# Antibody Fv mutants against a streptococcal DUF2969 protein

The target was a DUF2969 family protein from an unclassified Streptococcus.

Target sequence: MTKQEALEIIKNENLKVNWFNSHPVEENEMVIEQKEEFYNVYGTDERAAILGIVETFNSLSEALENLIYRARL

Starting Fv, numbered sequentially along each chain: VH: EVQLVESGGGLVQPGGSLRLSCAASGFDLRYYQMHWVRQAPGKGLEWVASIDVFYKYPSYADSVKGRFTISADTSKNTAYLQMNSLRAEDTAVYYCARREVLYDSSGYYVSIFDYWGQGTLVTVSS VL: DIQMTQSPSSLSASVGDRVTITCRASQSIVGLLAWYQQKPGKAPKLLIYSTSTLQSGVPSRFSGSRSGTDFTLTISSLQPEDFATYYCQQQFSGSKFTFGQGTKVEIK

This is the structural model for those sequences.
């Protein structure tokens, strides 16, 4: 999955995503961020705290697939 | 006290099916990723499958993809591995393990397998 | 995929010896490497994570280090209870983990 494909899905399905720190972390959203060559993906709860487990990927494509899958839930 | 107890191992013929269980106690399964790791007799550790329990997001090793299904039932605090189309090379001790994620001093999220079950033996033979 | 290549496959050493085991990653994993100890008939036990951080309850004779993609587990003074097989594991890529093939340490 490319960035363009992921952004199109996010827009068309109105998914609540914090795209590479485009805003401060908010409640009930999926977050994707980059740290050097790695990508972290995690969700937040109603208090903007991390919900569940942080996933770390070395592939942007795999990170975006995980992000979209979890954002649709 | 955190505990993981595998069950469901046994002797099965090639092409058969078996369902493994990993009963968890001392923590809520929903907040963790659960893994199956196997070890053939006299061989090393081989990662098999994982599930992010809350998001129900599974992942599989290529060697088992399409034949094995990992799942979890949060009401029973139990993870499962459904094994279909079993082959002789699937003969192993199967461990379940809890993945924990820590934030290290260098600012990275790191995964550890902090708790393991005792293992359950699966033997696939005629 | 990231491959972990462990060496040696086995070694024999005497009590009190310094033992060194190496693990090489096929690409950069930064310091995201763990070491596990497994005794016969038992599940693996975590020793070290993030290259060099000791898990609680692990004796200080165990240490870990890194140079680029080469990782080292050192036992400074081998004890009889250290007879085991040791595995490295890359901690990168949360849902897809790979282990080294293992190093069997035999006490002479």
């Amino acid at each position: 999955m490319t960035k363009q494909e992921a952004l199109e899905i996010i827009k068309n399905e109105n998914l609540k995503v914090n795209w590479f720190n485009s805003h401060p972390v908010e409640e009930n959203e999926m977050v994707i961020e980059q740290k050097e060559e790695f990508y972290n993906v995690y969700g937040t709860d109603e208090r903007a705290a991390i919900l569940g487990i942080v996933e770390t990927f070395n592939s942007l494509s795999e990170a975006l697939e995980n992000l979209i899958y979890r954002a649709r839930l | 006290e955190v505990q993981l107890v595998e069950s469901g191992g046994g002797l099965v013929q090639p092409g058969g099916s078996l369902r493994l269980s990993c009963a968890a106690s001392g923590f809520d399964l929903r907040y963790y990723q659960m893994h199956w790791v196997r070890q053939a007799p006299g061989k090393g550790l081989e990662w098999v499958a994982s599930i992010d329990v809350f998001y129900k997001y599974p992942s599989y090793a290529d060697s088992v993809k399409g034949r094995f299904t990992i799942s979890a039932d949060t009401s029973k605090n139990t993870a499962y591995l459904q094994m279909n189309s079993l082959r002789a090379e699937d003969t192993a001790v199967y461990y379940c393990a809890r993945r924990e994620v820590l934030y290290d001093s260098s600012g990275y999220y790191v995964s550890i397998f902090d708790y393991w079950g005792q293992g359950t033996l699966v033997t696939v033979s005629s | 995929d990231i491959q972990m290549t462990q060496s040696p496959s086995s070694l024999s050493a005497s009590v009190g010896d310094r033992v060194t085991i190496t693990c090489r990653a096929s690409q950069s994993i930064v310091g995201l490497l763990a070491w596990y100890q497994q005794k016969p008939g038992k599940a693996p036990k975590l020793l070290i994570y993030s290259t060099s951080t000791l898990q609680s309850g692990v004796p200080s004779r165990f240490s870990g280090s890194r140079s680029g993609t080469d990782f080292t587990l050192t036992i400074s003074s081998l004890q009889p209870e250290d007879f085991a097989t040791y595995y490295c594991q890359q901690q990168f890529s949360g849902s897809k983990f790979t282990f080294g093939q293992g190093t069997k340490v035999e006490i002479k």

Every structure and outcome here came from a computational prediction, not a laboratory measurement.

## Heavy-chain Y32F + Y109R

Heavy-chain Tyr32 grazed target Ile53, while Tyr109 in CDR-H3 packed against target Asn40 and Val54. The predicted effect of Y32F + Y109R on binding was unfavorable, and the starting design stayed. The mutant could not be placed reliably on the target. A charged arginine may have suited Val54 less than a ring, but neither mutation was tested alone.

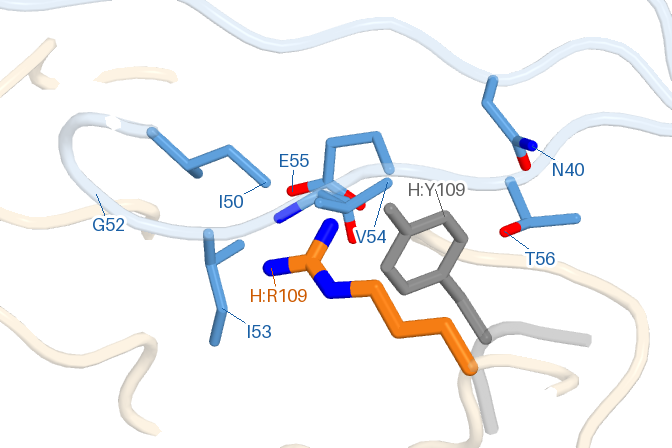
Heavy-chain Y109R is overlaid on the earlier pose near target Asn40 and Val54, with the old side chain gray, the new one orange and target residues blue. Each close-up shows one of several predicted models, with close polar atoms joined by dashes; some don't hold up in repeat predictions, and the text doesn't count them.

## Heavy-chain F54Y

Heavy-chain Phe54 in CDR-H2 rested on target Leu51. Against the best design so far, F54Y likely tied on binding and was not kept. Tyrosine preserved the contact, suggesting that the ring did the work and the hydroxyl added little.

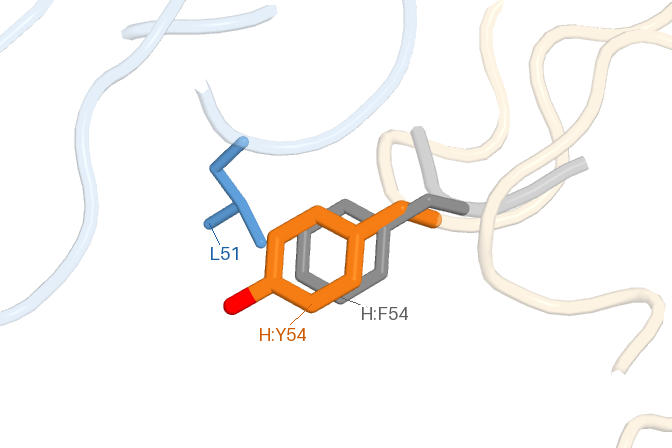
Heavy-chain F54Y is shown beside target Leu51.

## Heavy-chain Y55F

Heavy-chain Tyr55 in CDR-H2 packed against target Met30, Arg70 and Leu73. Y55F was predicted to reduce affinity and was dropped. Its pose was uncertain. The hydroxyl may have suited the polar surroundings of Arg70, although it had made no identified hydrogen bond.

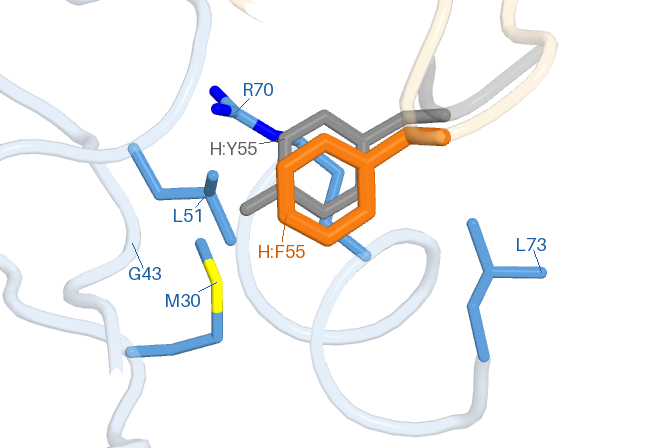
Heavy-chain Y55F is shown near target Met30, Arg70 and Leu73.

## Heavy-chain F54M + light-chain G94L

Heavy-chain Phe54 covered target Leu51, and light-chain Gly94 in CDR-L3 hydrogen-bonded with target Thr56, backbone to backbone. The pair was likely a setback and was discarded. No dependable pose emerged. Leucine might have crowded the backbone pairing, or flexible methionine might have replaced the ring poorly.

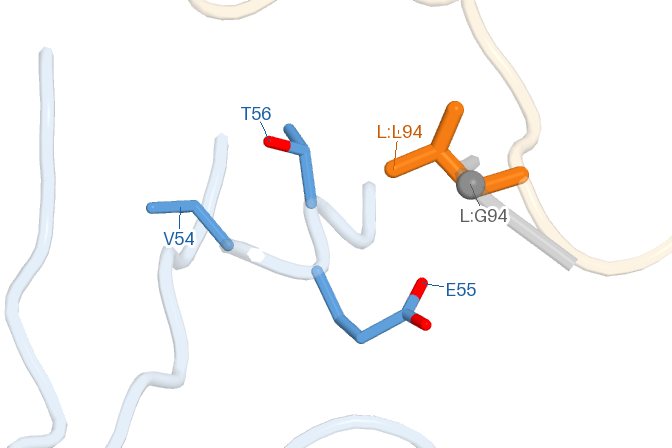
Light-chain G94L is shown near target Val54, Glu55 and Thr56.

## Heavy-chain Y57F

Heavy-chain Tyr57 in CDR-H2 lay against target Tyr69. Y57F had essentially no predicted effect on binding, so tyrosine stayed. Phenylalanine held the same contact, and light-chain Ser93 gained one with target Glu55. The hydroxyl appeared dispensable for this packing between aromatic residues.

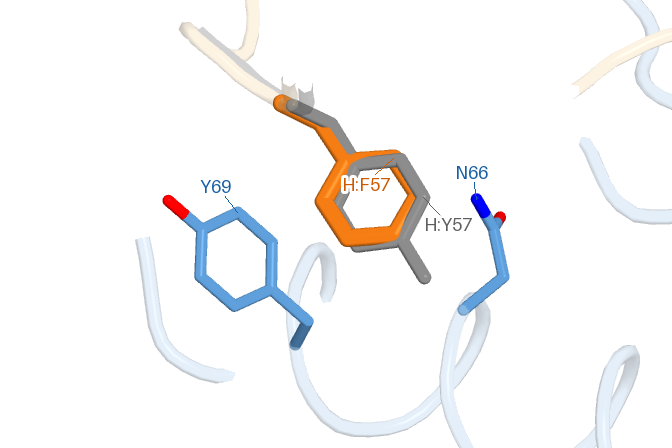
Heavy-chain Y57F is shown near target Asn66 and Tyr69.

## Heavy-chain Y32N

Heavy-chain Tyr32 in CDR-H1 made only glancing contact with target Ile53. Y32N likely won on binding and became the best design so far. Asn32 had no persistent target contact, while light-chain Ser93 picked up packing on target Glu55. That contact had also appeared with the neutral Y57F, so it did not explain the gain. The smaller residue may have helped the loop settle.

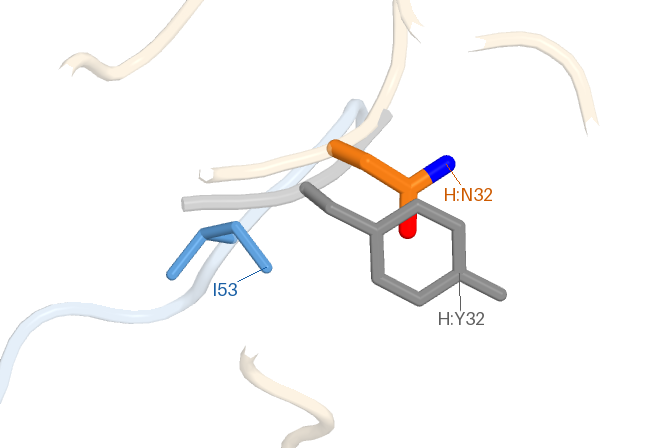
Heavy-chain Y32N is shown near target Ile53.

## Light-chain F92Y

Light-chain Phe92 in CDR-L3 packed on target Phe38 and Thr56. F92Y was modelled as affinity-neutral and was not adopted. Tyr92 kept Phe38 and traded Thr56 for Asn58. Heavy-chain Arg99 and light-chain Ser28 lost hydrogen bonds to the target's Val54 backbone and Glu37, respectively, and heavy-chain Tyr109 left target Ile50. Either ring seemed able to serve Phe38.

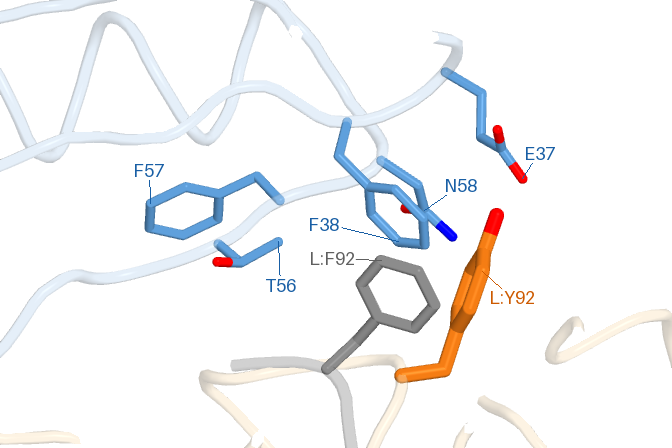
Light-chain F92Y is shown near target Phe38, Thr56 and Asn58.

## Heavy-chain F113L

Heavy-chain Phe113, at the base of CDR-H3, had no lasting contact with the target. F113L was likely a large setback and was rejected. The complex could no longer be modelled with confidence. Target contacts offered no explanation, but in this background the ring may have supported the loop or the pairing of the chains.

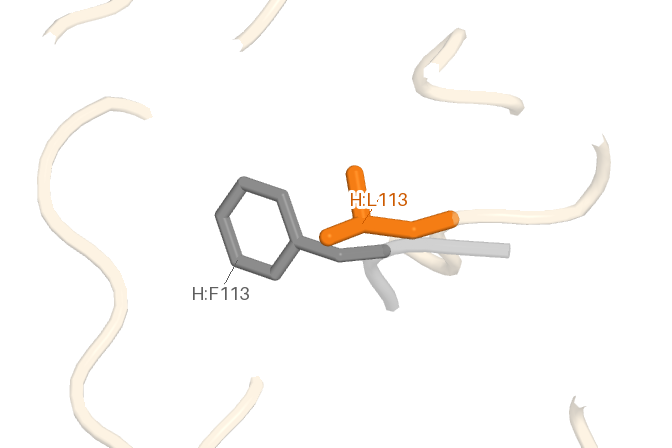
Heavy-chain F113L is shown with no target residue close enough to draw.

## Heavy-chain Q33D + light-chain I29L

Heavy-chain Gln33 packed on target Ile53 and hydrogen-bonded to Glu55, while light-chain Ile29 brushed target Phe38. The predicted effect on binding was favorable, and both mutations were carried forward.

Leu29 still only brushed Phe38. Asp33 kept Ile53 but put a negative charge beside Glu55. Heavy-chain Arg99 also lost its bond to the target's Val54 backbone, and heavy-chain Val101 left Ile53. These contacts did not account for the gain, and neither mutation could be credited alone.

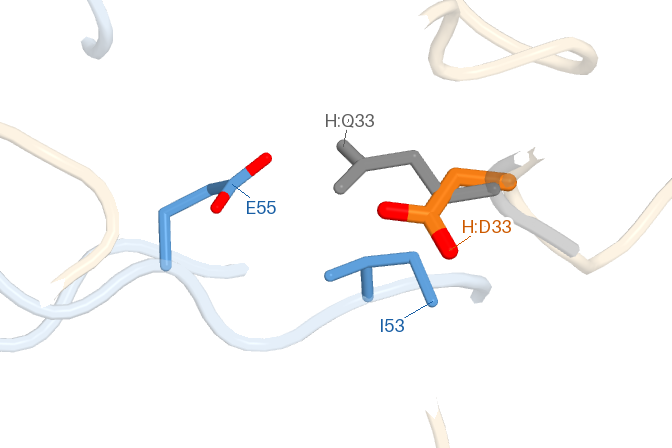
Heavy-chain Q33D is shown near target Ile53 and Glu55.

## Heavy-chain Y31F + Y55D + Y57F

Heavy-chain Tyr31 packed on target Leu51, Tyr55 on Met30, Arg70 and Leu73, and Tyr57 on Tyr69. Against the best design so far, this mutant likely lost heavily on binding and was dropped.

Phe31 left Leu51 and merely grazed Ile53. Asp55 formed a salt bridge with Arg70 and kept Leu73 but lost Met30. Phe57 stayed on Tyr69, and light-chain Phe92 gained target Phe57. Since Y57F alone had been neutral earlier, lost hydrophobic packing at positions 31 and 55 was the likelier cause, which the salt bridge apparently could not offset.

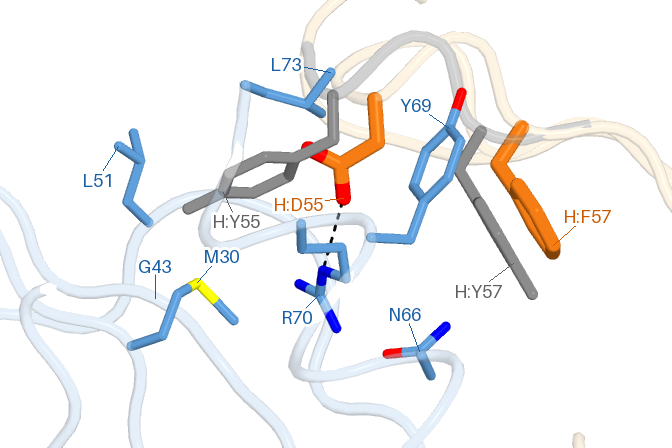
Heavy-chain Y55D and Y57F are shown near target Met30, Tyr69, Arg70 and Leu73.

## Heavy-chain Y57L + light-chain F92Q

Heavy-chain Tyr57 rested on target Tyr69, and light-chain Phe92 on target Phe38 and Thr56. The pair was predicted to reduce affinity sharply and was not kept.

Leu57 packed on Tyr69 and Arg70, but Gln92 lost Phe38 and scarcely reached Thr56. Heavy-chain Asp52 and Arg99 gained contacts with target Ile53, while Arg99 lost its salt bridge to Glu55 and heavy-chain Lys56 lost its backbone bond to Tyr69. Removing both rings may have let the interface shift, though their separate costs were unknown.

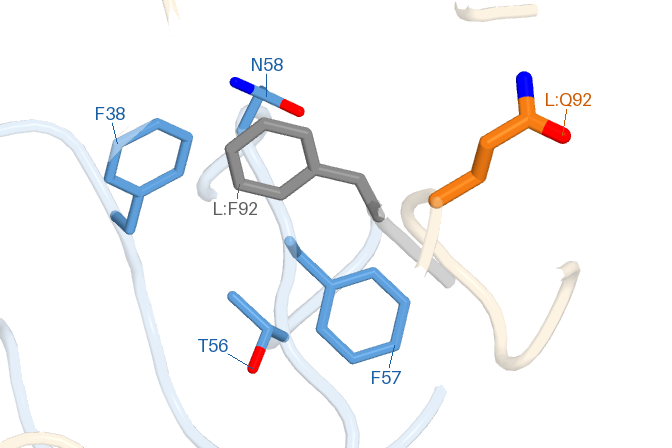
Light-chain F92Q is shown near target Phe38 and Thr56.

## Heavy-chain Y31H + K56L

Heavy-chain Tyr31 packed against target Leu51, and Lys56 made a backbone hydrogen bond with target Tyr69. Y31H + K56L was likely a setback and was set aside.

His31 only skimmed Ile53, and Leu56 kept faint contact with Tyr69 without the bond. Heavy-chain Val101 regained target Ile53, and light-chain Ser95 bonded to target Asn58. Either lost contact could have outweighed these additions.

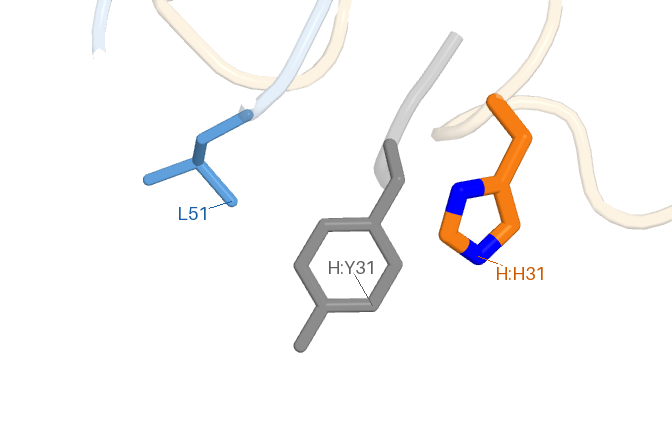
Heavy-chain Y31H is shown near target Leu51.

## Heavy-chain F54Y + light-chain Q91K

Heavy-chain Phe54 sat on target Leu51, whereas light-chain Gln91 in CDR-L3 had no stable target contact. The computed effect on binding was favorable, making this mutant the best design so far.

Tyr54 stayed on Leu51. Lys91 formed a salt bridge with target Glu55 and a hydrogen bond to the Thr56 backbone. Light-chain Ser93 gained bonds to target Asn58 and Glu62, though light-chain Ser28 lost Glu37. Heavy-chain Asp33 and Asp52 no longer sat close to Glu55. Better charge matching through lysine was the plausible reason, given the earlier tie for F54Y, but Q91K was never tested alone.

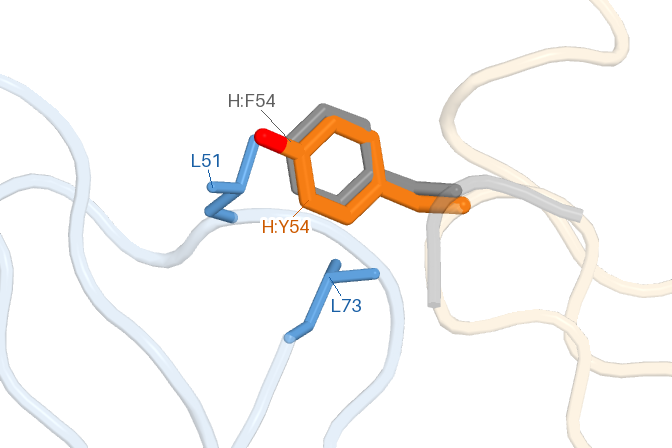
Heavy-chain F54Y is shown near target Leu51 and Leu73.

## Heavy-chain Y103S + light-chain F92Y

Heavy-chain Tyr103 in CDR-H3 had no regular target contact, and light-chain Phe92 now only lightly touched target Phe38, Thr56, Phe57 and Asn58. The pair likely lost on binding and was discarded. Ser103 made no steady contact either, and Tyr92 only grazed Asn58. Because F92Y had tied earlier, Y103S may have disturbed the loop, but the contacts did not establish this.

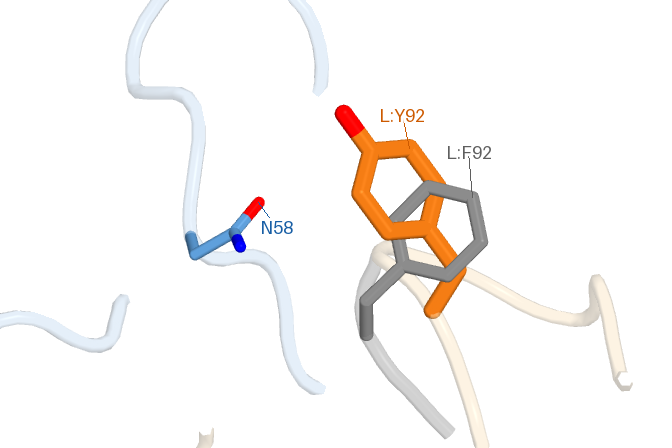
Light-chain F92Y is shown near target Asn58.

## Heavy-chain D33Q + F113L + light-chain F92Y

Heavy-chain Asp33 packed on target Ile53, heavy-chain Phe113 lacked steady target contact, and light-chain Phe92 brushed target Phe38 and the Thr56 to Asn58 stretch. The combination was predicted to enhance affinity, and all three mutations were kept.

Gln33 held Ile53, Leu113 stayed off the target, and Tyr92 packed on Phe38 and Asn58. Heavy-chain Arg99 recovered its bond to the target's Val54 backbone. Light-chain Lys91, Ser93 and Ser95 lost hydrogen bonds to target Thr56, Asn58 and Glu55, respectively. Firmer aromatic packing and less negative charge may have helped, but no mutation was isolated. F113L had been very costly alone, so its effect apparently depended on the surrounding sequence.

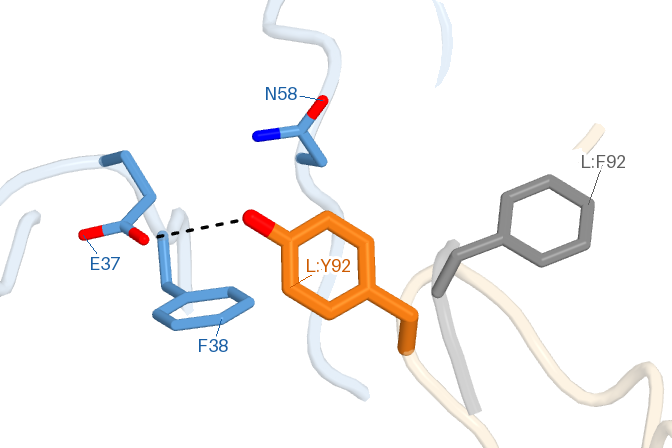
Light-chain F92Y is shown near target Glu37, Phe38 and Asn58.

## Light-chain K91R

Light-chain Lys91 formed a salt bridge with target Glu55. K91R was likely a setback, so lysine stayed. Arg91 bonded to the target's Thr56 backbone but lost the bridge, and heavy-chain Ser106 lost its backbone bond to target Lys35. Positive charge alone seemed insufficient, perhaps because the bulkier arginine could not line up with Glu55.

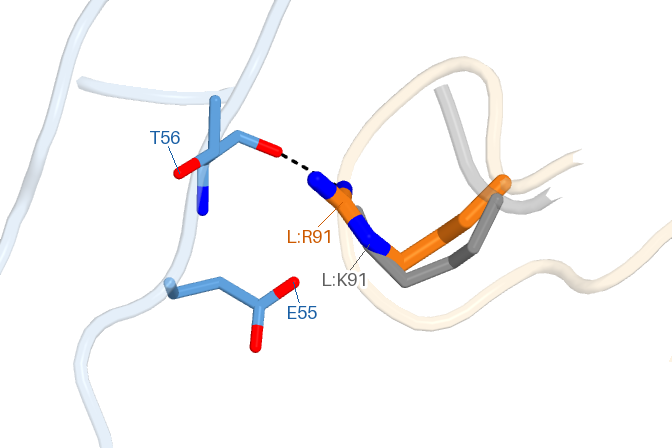
Light-chain K91R is shown near target Glu55 and Thr56.

## The resulting design and the target's preferences

The best design overall carried heavy-chain Y32N + F54Y + F113L and light-chain I29L + Q91K + F92Y. It had a confidently modelled interface and was predicted to bind far better than the start.

Final sequence: VH: EVQLVESGGGLVQPGGSLRLSCAASGFDLRYNQMHWVRQAPGKGLEWVASIDVYYKYPSYADSVKGRFTISADTSKNTAYLQMNSLRAEDTAVYYCARREVLYDSSGYYVSILDYWGQGTLVTVSS VL: DIQMTQSPSSLSASVGDRVTITCRASQSLVGLLAWYQQKPGKAPKLLIYSTSTLQSGVPSRFSGSRSGTDFTLTISSLQPEDFATYYCQQKYSGSKFTFGQGTKVEIK

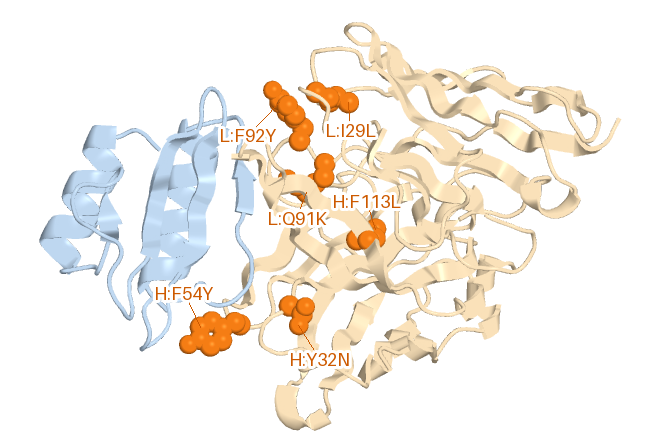
The final complex is shown with the target pale blue, the binder pale orange and side chains that differ from the start as orange spheres.

The predictions favored aromatic cover for the target's exposed hydrophobic residues. Heavy-chain Tyr31 and Tyr54 covered Leu51, Tyr55 covered Met30, Arg70 and Leu73, and Tyr57 met Tyr69. Heavy-chain Tyr108 and light-chain Tyr92 packed on Phe38, and heavy-chain Tyr109 on Asn40 and Val54. Phenylalanine and tyrosine both served at heavy-chain 54 and 57 and light-chain 92, whereas heavy-chain 55 preferred tyrosine. At heavy-chain 32, a small asparagine was favored over tyrosine.

The favored polar arrangement paired target Glu55 with heavy-chain Arg99 and light-chain Lys91, and target Arg70 with heavy-chain Asp52. Backbone bonds joined light-chain Gly94 to target Thr56 and heavy-chain Lys56 to target Tyr69.

The predictions argued against arginine at light-chain 91 and, less certainly because the mutations came in groups, against removing interface rings or adding bulk at light-chain 94. They also favored judging positions away from the target, such as heavy-chain 113, afresh in each sequence background.